# Fitting an antibody to an arginine-rich patch

A lone tyrosine stands among the arginines of this binding site, the only aromatic side chain on a strongly positive stretch of helix and loop. It belongs to our target, an XRE family transcriptional regulator from Gammaproteobacteria.

Target sequence: MEFGDHIRRLRQKRYRVNRRYSIKRVAERIGLDPTDLDRIERNDMPPPEEEVIARLARDLGEDLDVLLALAGEMASDVRQTITRRPILFSELIRGLGDLPDKKLTLLVRKVRNSSV

Starting antibody Fv: VH: QVQLQQSGPEVVKPGASVKMSCKASGYTSDDDIMHWVRQKPGQGLDWIGYISMDEGFKDYDEKFKGKATLTSDTSTSTAYMELSSLRSEDTAVYYCARNDESEDSDPFFAYWGQGTLVTVSS VL: DIVMTQSPDSLAVSLGERVTMNCKSSQSLYLSMLNKELLAWYQQKPGQSPKLLIYWASTRASGVPDRFSGSGSGTDFTLTISSVQAEDVAVYYCQQLIDLYTFGGGTKLEIK

Predicted complex (target, then binder):
């Protein structure tokens, strides 16, 4: 799913029950021109900068890491973590890339619950 | 005062299409949603779909996908519904309905048209 | 898909009686974004278009008499008419708006 498609889906779902989620009003709250937000939603413009994506995530109730990933970005703290040990994290991520969601979820829980 | 004026009754044969209209007056917002509702003779209310008058996005109840097509003309504040491949069981009154523009968080059907009777008879 | 079930299908009462009718949804109608219930009630008198009576489960629409009240939350909702009058002869529909816009089957109110 492209960044614009996801944003449009989230916004239109809210707009269905609350008119404050029109393109014009969301753009105003997050500091974008309405025409730019419309183009972003149609994938006719690239995603905005990280600070704007963060405001959009808060406004639409979406996880920032989800939106950054769809934008081809990564949160600065996650990027810095990888940059400190790039070989190890590259090998880890490549090794995890083909795991089923069930196994990946179990690994995440294990990491959270242990001193590994 | 907001009013929804619908086009007049239609009598058509099976297999035909019909396009009906719903014109809003006294309504100035361009970020509102128009709904369409079917009521077969002696039966209840059956939501068909909606269209955003400003943005043009739309959605339908699954059973009306391929049957109903919603469009709008913001310059005339008019919404349209086209029904295709009509059969006798499509005989019904078709309503348009719209929310009250005075409150942002008000998706409820505050205004209703008078209804358009479509009669499909062989 | 959300199923809306109204009960009873019909009822007949005397003028001045208190009437209660019910609406059940197959899923919660609570909208956490607004902390409100996405449930409406409509009145349709014979030969007329539907009219919004109650929205947000319990808020009376403009011009609706005080004898109409709505209550409930989650999946169970009630419309009450405290003292039925002759002009209340109608079919009453509930509607969920949490996932699209499903109407209940209606409750027909008649005067004995």
């Amino acid at each position: 799913m492209e960044f614009g498609d996801h944003i449009r889906r989230l916004r239109q779902k809210r707009y269905r029950v609350n008119r404050r989620y029109s393109i014009k009003r969301v753009a105003e709250r997050i500091g974008l021109d309405p025409t730019d937000l419309d183009r972003i939603e149609r994938n006719d413009m690239p995603p905005p900068e990280e600070e704007v994506i963060a405001r959009l995530a808060r406004d639409l109730g979406e996880d920032l890491d989800v939106l950054l990933a769809l934008a081809g970005e990564m949160a600065s703290d996650v990027r810095q973590t990888i940059t400190r040990r790039p070989i190890l994290f590259s090998e880890l991520i490549r090794g995890l890339g083909d795991l089923p969601d069930k196994k990946l979820t179990l690994l995440v829980r294990k990491v959270r619950n242990s001193s590994v | 005062q907001v009013q929804l004026q619908q086009s007049g009754p239609e009598v058509v044969k099976p297999g035909a299409s019909v396009k009906m209209s719903c014109k809003a007056s006294g309504y100035t917002s361009d970020d509102d949603i128009m709904h369409w509702v079917r009521q077969k003779p002696g039966q209840g209310l059956d939501w068909i779909g909606y269209i955003s008058m400003d943005e043009g996005f739309k959605d339908y109840d699954e059973k009306f996908k391929g049957k109903a097509t919603l469009t709008s003309d913001t310059s005339t504040s008019t919404a349209y519904m086209e029904l295709s491949s009509l059969r006798s069981e499509d005989t019904a009154v078709y309503y348009c309905a719209r929310n009250d523009e005075s409150e942002d968080s008000d998706p409820f059907f505050a205004y209703w048209g008078q209804g358009t009777l479509v009669t499909v008879s062989s | 898909d959300i199923v809306m079930t109204q009960s009873p299908d019909s009822l007949a009462v005397s003028l001045g009686e208190r009437v209660t009718m019910n609406c059940k949804s197959s899923q919660s109608l609570y909208l956490s974004m607004l902390n409100k219930e996405l449930l409406a009630w409509y009145q349709q008198k014979p030969g007329q278009s539907p009219k919004l009576l109650i929205y947000w489960a319990s808020t009376r629409a403009s011009g609706v008499p005080d004898r109409f009240s709505g209550s409930g939350s989650g999946t169970d909702f009630t419309l009450t008419i405290s003292s039925v009058q002759a002009e209340d002869v109608a079919v009453y529909y509930c509607q969920q708006l949490i996932d699209l816009y499903t109407f209940g089957g209606g409750t027909k109110l008649e005067i004995k």

Every structure and binding effect here is computed, not measured. H: and L: mark the antibody's heavy and light chains, each numbered sequentially, and residues without a prefix are the target's. A script picks the mutations, and each step builds on the best design so far.

## 1. H:Asp30Glu + H:Phe57Leu + L:Leu38Ala + L:Asp99Tyr

H:Phe57, in CDR-H2, rests against Gln12 and Tyr15. L:Leu38 grazes Val17, L:Asp99 grazes Arg16, and H:Asp30 has no lasting contact. Does this combination sacrifice binding strength?

Prediction: Yes, a great deal.

The model finds no reliable binding arrangement. Losing the aromatic ring beside Tyr15 may matter, but any of the mutations could be responsible. The starting design stays.

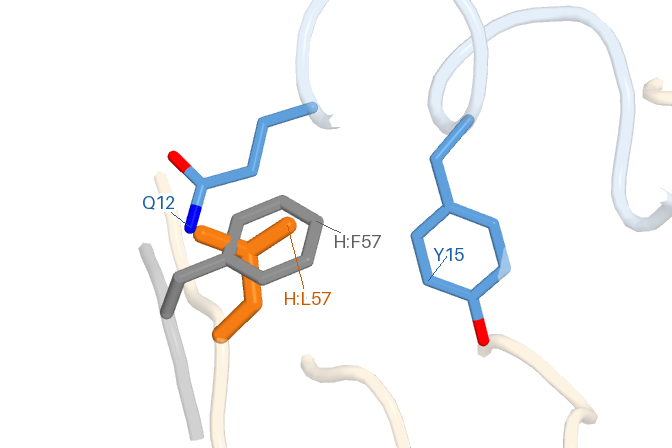
H:Phe57Leu near Gln12 and Tyr15, with the old side chain gray, the new one orange and target residues blue. These views use one predicted model apiece and draw its polar contacts as dashes; the text follows the consensus of the predictions, so the two can differ.

## 2. H:Ile33Thr

H:Ile33, in CDR-H1, lies against Arg16. If it became threonine, would binding suffer?

Prediction: Yes, severely.

The complex can no longer be placed with confidence. Arginine has a greasy stem beneath its charged tip, and the smaller, more polar threonine probably covers it poorly. Isoleucine stays.

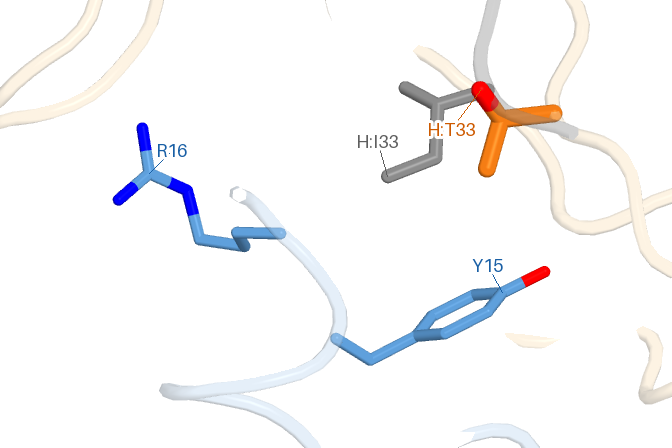
H:Ile33Thr beside Tyr15 and Arg16.

## 3. H:Ile33Leu

The same isoleucine on Arg16 now becomes its isomer, leucine. Relative to the best design so far, is this a tighter or a looser binder?

Prediction: Tighter.

Leucine keeps the Arg16 packing. H:Asp31 gains packing with Arg19 and H:Ser52 with Tyr15, while L:Tyr101 loses its hydrogen bond to the Arg16 backbone. Branching farther from the main chain may give an equally nonpolar side chain a better fit. The mutation carries forward.

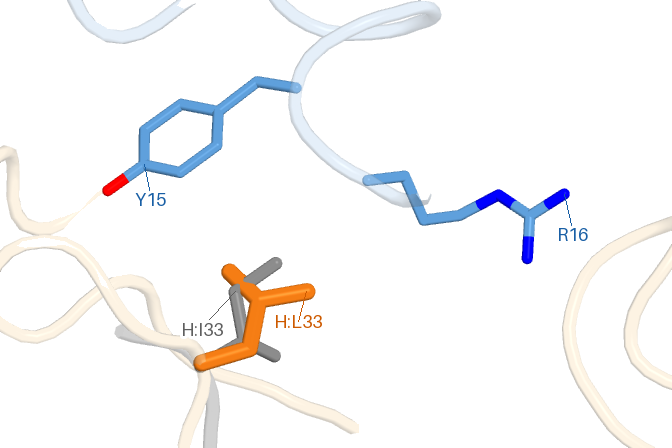
H:Ile33Leu beside Tyr15 and Arg16.

## 4. H:Glu55Ile

H:Glu55, in CDR-H2, forms a salt bridge with Arg11, hydrogen-bonds to the Ile23 backbone, and touches Tyr15 and Ile23. Does isoleucine here sacrifice binding strength?

Prediction: Yes, heavily.

No trustworthy complex emerges. Isoleucine can pack, but it offers neither a charge nor a side-chain hydrogen bond acceptor, which likely explains the loss. Glutamate stays.

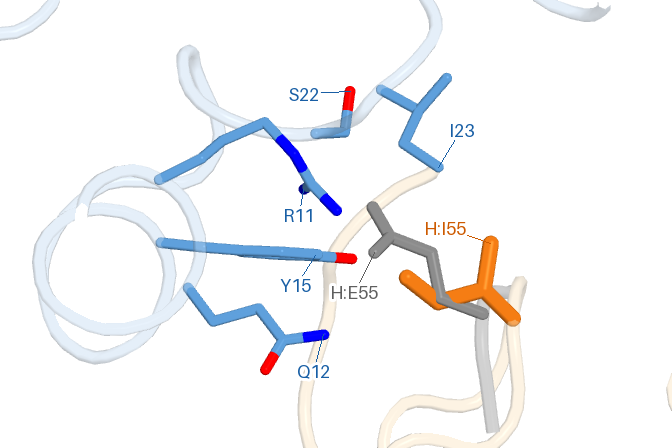
H:Glu55Ile, laid onto the earlier design's pose, with Arg11, Gln12, Tyr15, Ser22 and Ile23.

## 5. H:Asp31Glu

H:Asp31, in CDR-H1, makes salt bridges with Arg19 and Arg25, leans on Arg19, and hydrogen-bonds to Tyr15 through its backbone. If it became glutamate, would binding suffer?

Prediction: No, binding would improve.

Glutamate keeps the Arg25 salt bridge and trades the other contacts for a hydrogen bond to Ser22 and packing on Ser22 and Arg25. Nearby, H:Asp54 replaces H:Ser52 against Tyr15, and the CDR-H3 contacts with Arg19 reshuffle. The extra methylene seems to bring the acid within better reach of Ser22 and Arg25. We keep it.

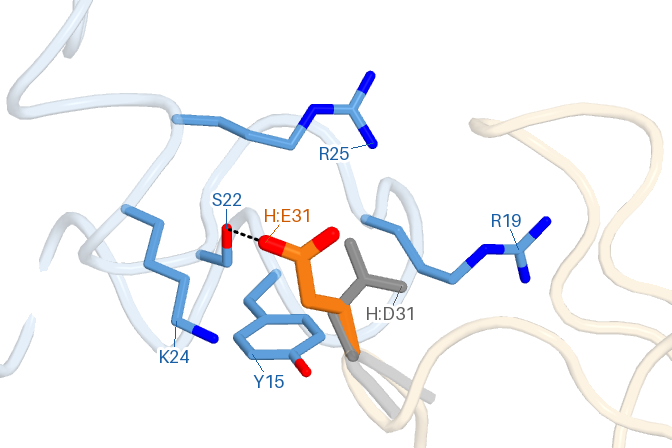
H:Asp31Glu with Tyr15, Arg19, Ser22, Lys24 and Arg25.

## 6. L:Leu97Ala

L:Leu97, in CDR-L3, hydrogen-bonds to Arg16 through its backbone. Is the alanine variant tighter or looser than the best design so far?

Prediction: Neither; affinity is about the same.

Alanine makes the same bond, suggesting that leucine's bulk is dispensable. L:Met33 and L:Leu34 pick up packing with Arg14 and Val17 respectively, while H:Ser105 loses its bond to Asn18. The mutation is not adopted at this step.

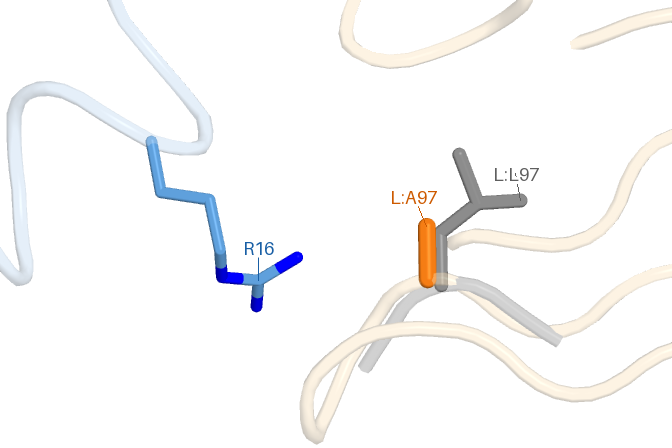
L:Leu97Ala beside Arg16.

## 7. H:Asp32Ser + H:Asp106Asn + H:Pro107Ile + L:Leu97Ala

H:Asp32 packs and forms a salt bridge with Arg19, while its backbone bonds to Tyr15. In CDR-H3, the H:Asp106 backbone bonds to Arg19 and H:Pro107 sits on Val17. The L:Leu97 backbone bonds to Arg16. Does this combination sacrifice binding strength?

Prediction: No, strength improves.

Those backbone bonds survive, and isoleucine takes over on Val17. Serine gives up the Arg19 contacts, but H:Asn99 and H:Asp104 now pack there and the H:Glu31 backbone bonds to it. H:Ser105 again lets go of Asn18.

Evidently a positive target need not reward every acid. L:Leu97Ala is neutral alone, so the gain probably involves the heavy chain, though no single mutation can be credited. All four carry forward.

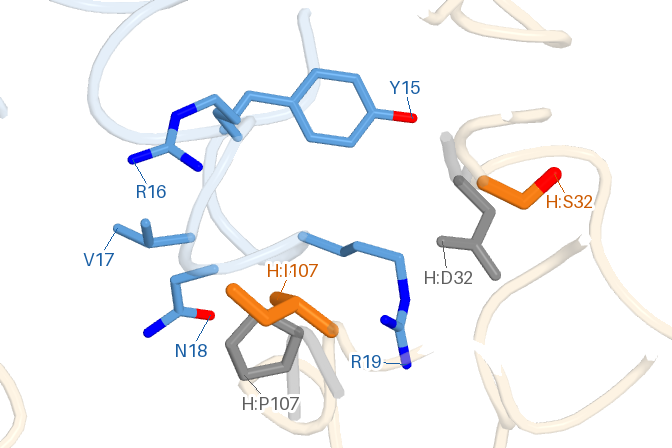
H:Asp32Ser and H:Pro107Ile with Tyr15, Arg16, Val17, Asn18 and Arg19.

## 8. H:Ile107Tyr

H:Ile107 nestles against Val17. If it became tyrosine, would binding suffer?

Prediction: Yes, binding would suffer.

Tyrosine still reaches Val17, but H:Asn99 and H:Asn106 lose their contacts with Arg19. The larger ring may push CDR-H3 out of position. Isoleucine stays.

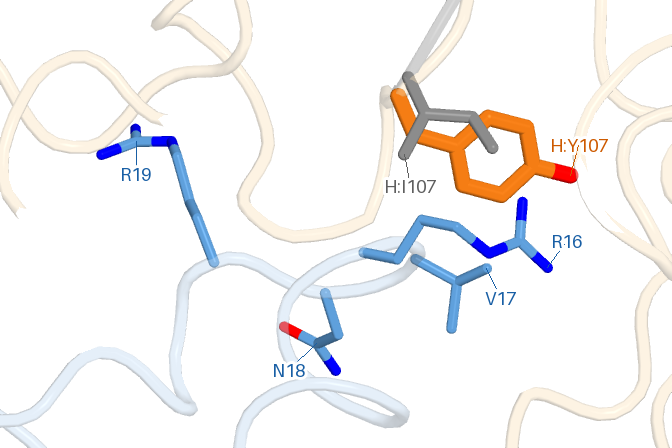
H:Ile107Tyr with Arg16, Val17, Asn18 and Arg19.

## 9. H:Glu31Val + H:Asp100Gly + H:Ser105Gln + L:Leu38Val

H:Glu31 engages Ser22 and Arg25, and its backbone bonds to Arg19, as does that of H:Asp100. H:Ser105 brushes Val17 and Asn18, and L:Leu38 brushes Val17. Is this variant tighter or looser than the best design so far?

Prediction: Much looser.

H:Val31 packs on Tyr15 and Arg19 instead, while H:Glu103 picks up a salt bridge with Arg25. Glycine keeps its backbone bond, H:Gln105 and L:Val38 make no lasting contact, and H:Ser32 and H:Asp54 release Tyr15. Losing the acid at H:31 is a plausible cause, although it is not isolated here. The set is dropped.

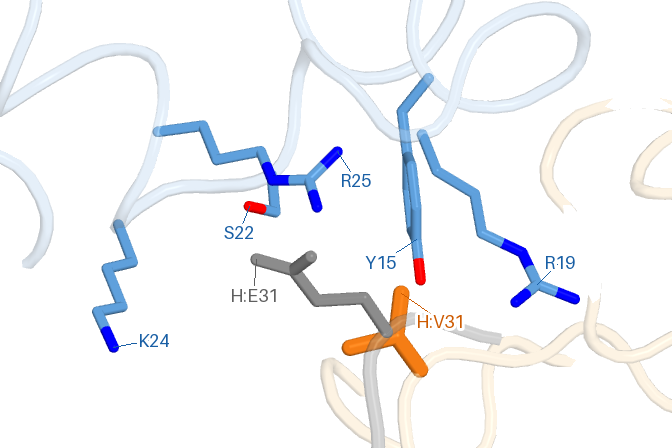
H:Glu31Val with Tyr15, Arg19, Ser22, Lys24 and Arg25.

## 10. H:Asp54Pro + H:Asp100Tyr + L:Leu100Ile + L:Tyr101Met

H:Asp54 packs against Tyr15 and hydrogen-bonds to it, and L:Tyr101 does likewise with Arg16. The backbones of H:Asp100 and L:Leu100 bond to Arg19 and Arg16 respectively. Does this combination sacrifice binding strength?

Prediction: Yes, by a wide margin.

Proline leaves Tyr15, and both new light-chain residues merely skim Arg16, though H:Tyr100 retains its backbone bond. H:Glu55 loses its Tyr15 packing and Ile23 bond and ends up near the like-charged Glu41. Weakening the hold on Tyr15 and Arg16 together probably accounts for the drop. None of these is kept.

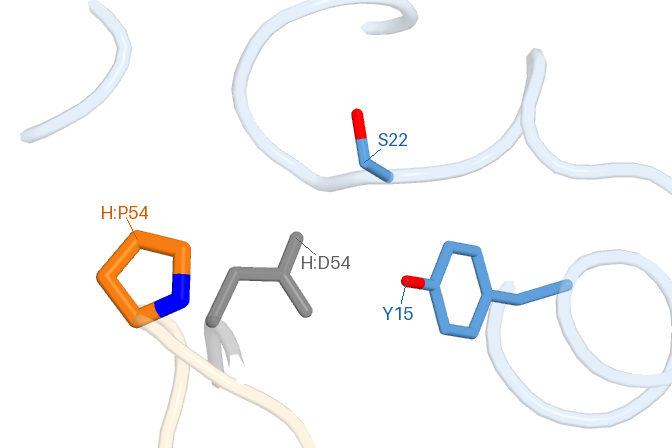
H:Asp54Pro near Tyr15 and Ser22.

## 11. H:Asn99Pro

H:Asn99, at the base of CDR-H3, lies against Arg19. If it became proline, would binding suffer?

Prediction: No, it would hold roughly steady.

Proline makes only glancing contact, and H:Asp104 also stops packing on Arg19. That packing may count for less than the surrounding backbone bonds. With no gain, asparagine stays.

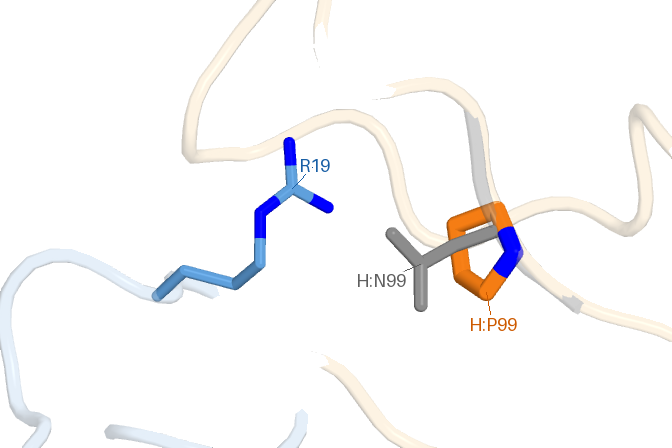
H:Asn99Pro beside Arg19.

## 12. L:Tyr30Phe

L:Tyr30, in CDR-L1, has no persistent contact with the target. Is the phenylalanine variant tighter or looser than the best design so far?

Prediction: Neither; affinity roughly matches.

Phenylalanine stays clear of the target too, so the missing hydroxyl presumably has no interface role. Tyrosine remains.

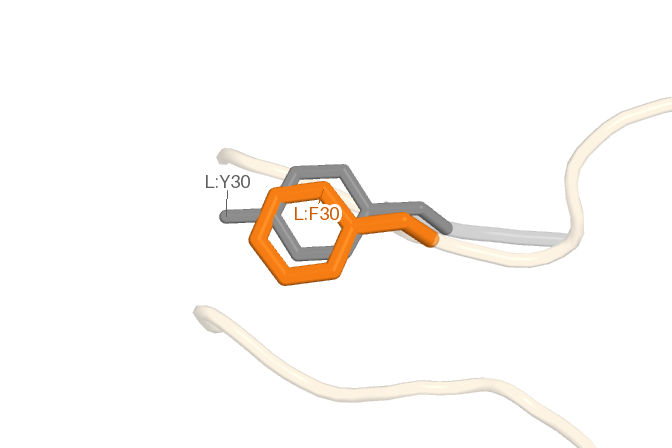
L:Tyr30Phe, with no target residue close enough to draw.

## 13. L:Ile98Trp

L:Ile98, in CDR-L3, offers a backbone hydrogen bond to Arg16. Does tryptophan here sacrifice binding strength?

Prediction: No, strength is essentially preserved.

The bond persists and the big ring adds no contact, suggesting that the main chain does the work here. We keep isoleucine.

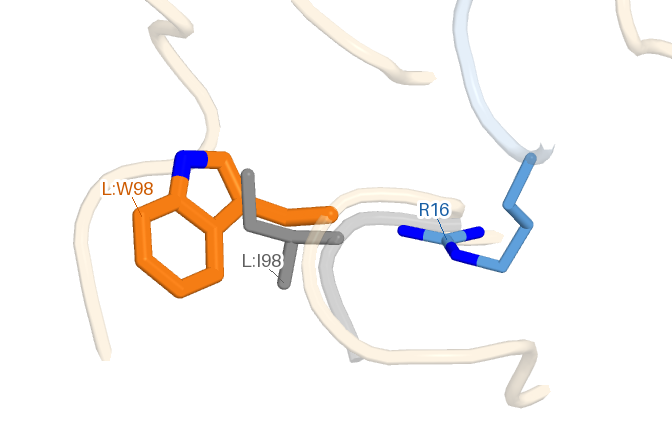
L:Ile98Trp beside Arg16.

## 14. H:Leu33Asn

H:Leu33 presses against Arg16. If it became asparagine, would binding suffer?

Prediction: Yes, binding would weaken.

Asparagine scarcely reaches Arg16. H:Ser32 and H:Phe57 lose Tyr15, H:Asn99 loses Arg19, and H:Glu55 gains a bond to Gln12 but approaches Glu41. As with threonine, a smaller, polar side chain seems a poor substitute for leucine or isoleucine. Leucine stays.

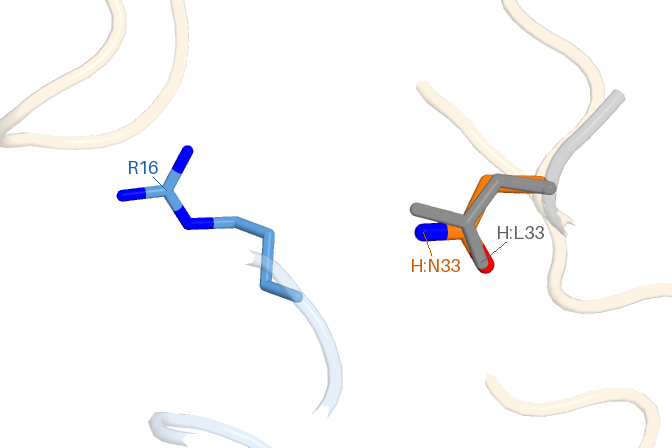
H:Leu33Asn beside Arg16.

## 15. H:Tyr50Lys + H:Ser105Leu + H:Asn106Gln + L:Ala97Lys

H:Tyr50, in CDR-H2, rests on Arg16, and H:Ser105 lightly touches Val17 and Asn18. The backbones of H:Asn106 and L:Ala97 bond to Arg19 and Arg16 respectively. Is this variant tighter or looser than the best design so far?

Prediction: Far looser.

The model settles on no dependable complex. Lysines placed next to Arg16 could repel it, and the tyrosine's packing is removed, but these effects cannot be separated from the other mutations. The set is discarded.

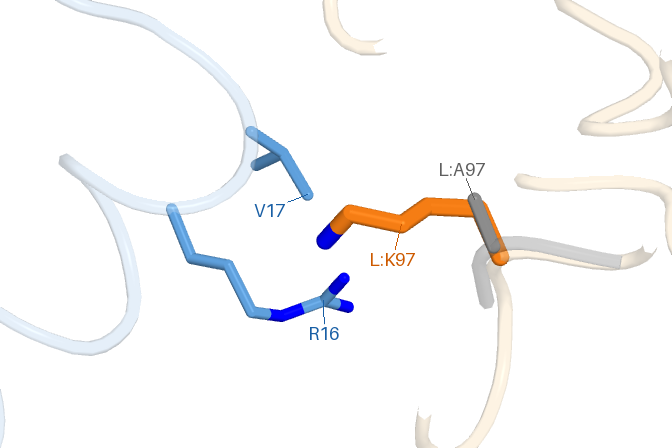
L:Ala97Lys, laid onto the earlier design's pose, near Arg16 and Val17.

## 16. H:Lys58Thr

H:Lys58, in CDR-H2, makes no sustained contact with the target. Does threonine here sacrifice binding strength?

Prediction: No, strength is about the same.

Threonine makes no contact either. Removing a positive charge apparently does little away from the target's arginines, and lysine stays.

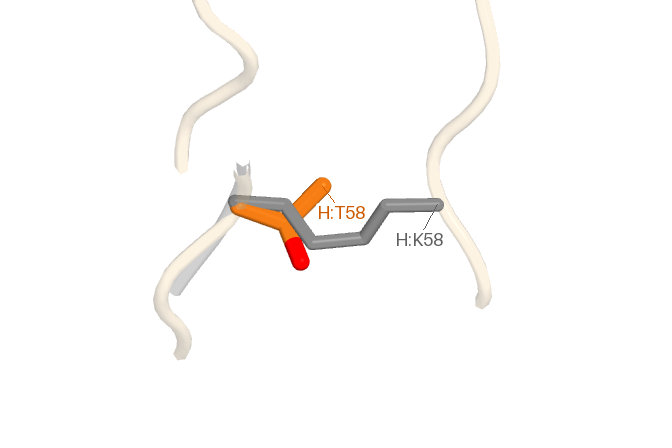
H:Lys58Thr, with no target residue close enough to draw.

## The resulting design

The overall best comes from step 7 and carries H:Asp31Glu + H:Asp32Ser + H:Ile33Leu + H:Asp106Asn + H:Pro107Ile + L:Leu97Ala. It is predicted to bind far better than the start, with moderate confidence in the modelled interface.

Final sequence: VH: QVQLQQSGPEVVKPGASVKMSCKASGYTSDESLMHWVRQKPGQGLDWIGYISMDEGFKDYDEKFKGKATLTSDTSTSTAYMELSSLRSEDTAVYYCARNDESEDSNIFFAYWGQGTLVTVSS VL: DIVMTQSPDSLAVSLGERVTMNCKSSQSLYLSMLNKELLAWYQQKPGQSPKLLIYWASTRASGVPDRFSGSGSGTDFTLTISSVQAEDVAVYYCQQAIDLYTFGGGTKLEIK

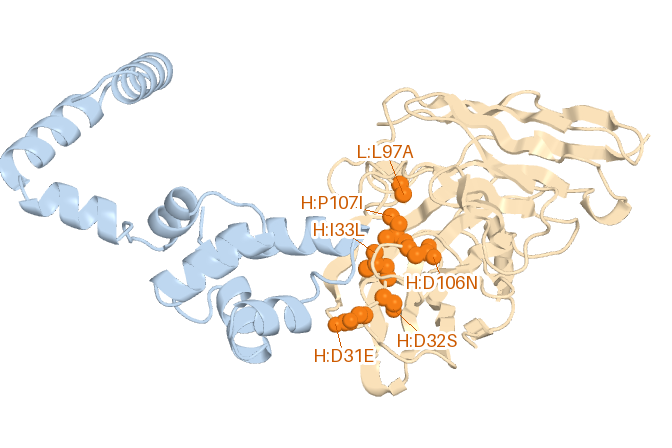
The whole final complex, with the target pale blue, the binder pale orange and side chains that differ from the start as orange spheres.

## What this target wants

The predictions favor acids in specific places: glutamate at H:55 for Arg11 and the Ile23 backbone, and glutamate at H:31 for Ser22 and Arg25. Around Arg16, they favor a nonpolar side chain at H:33, with leucine the best tried. Val17 is better served by isoleucine than tyrosine at H:107.

H:Tyr50 and L:Tyr101 flank Arg16, while H:Asp54 and H:Phe57 hold Tyr15. These look worth preserving, although they are changed only in groups. Backbone hydrogen bonds from CDR-L3 to Arg16 and from CDR-H3 to Arg19 supply much of the remaining interface, so loop shape probably matters more there than side-chain identity.

The predictions argue against small polar residues at H:33, a bulky ring at H:107, removing the acid at H:55 and, more tentatively, removing the acid at H:31 or placing lysines beside Arg16.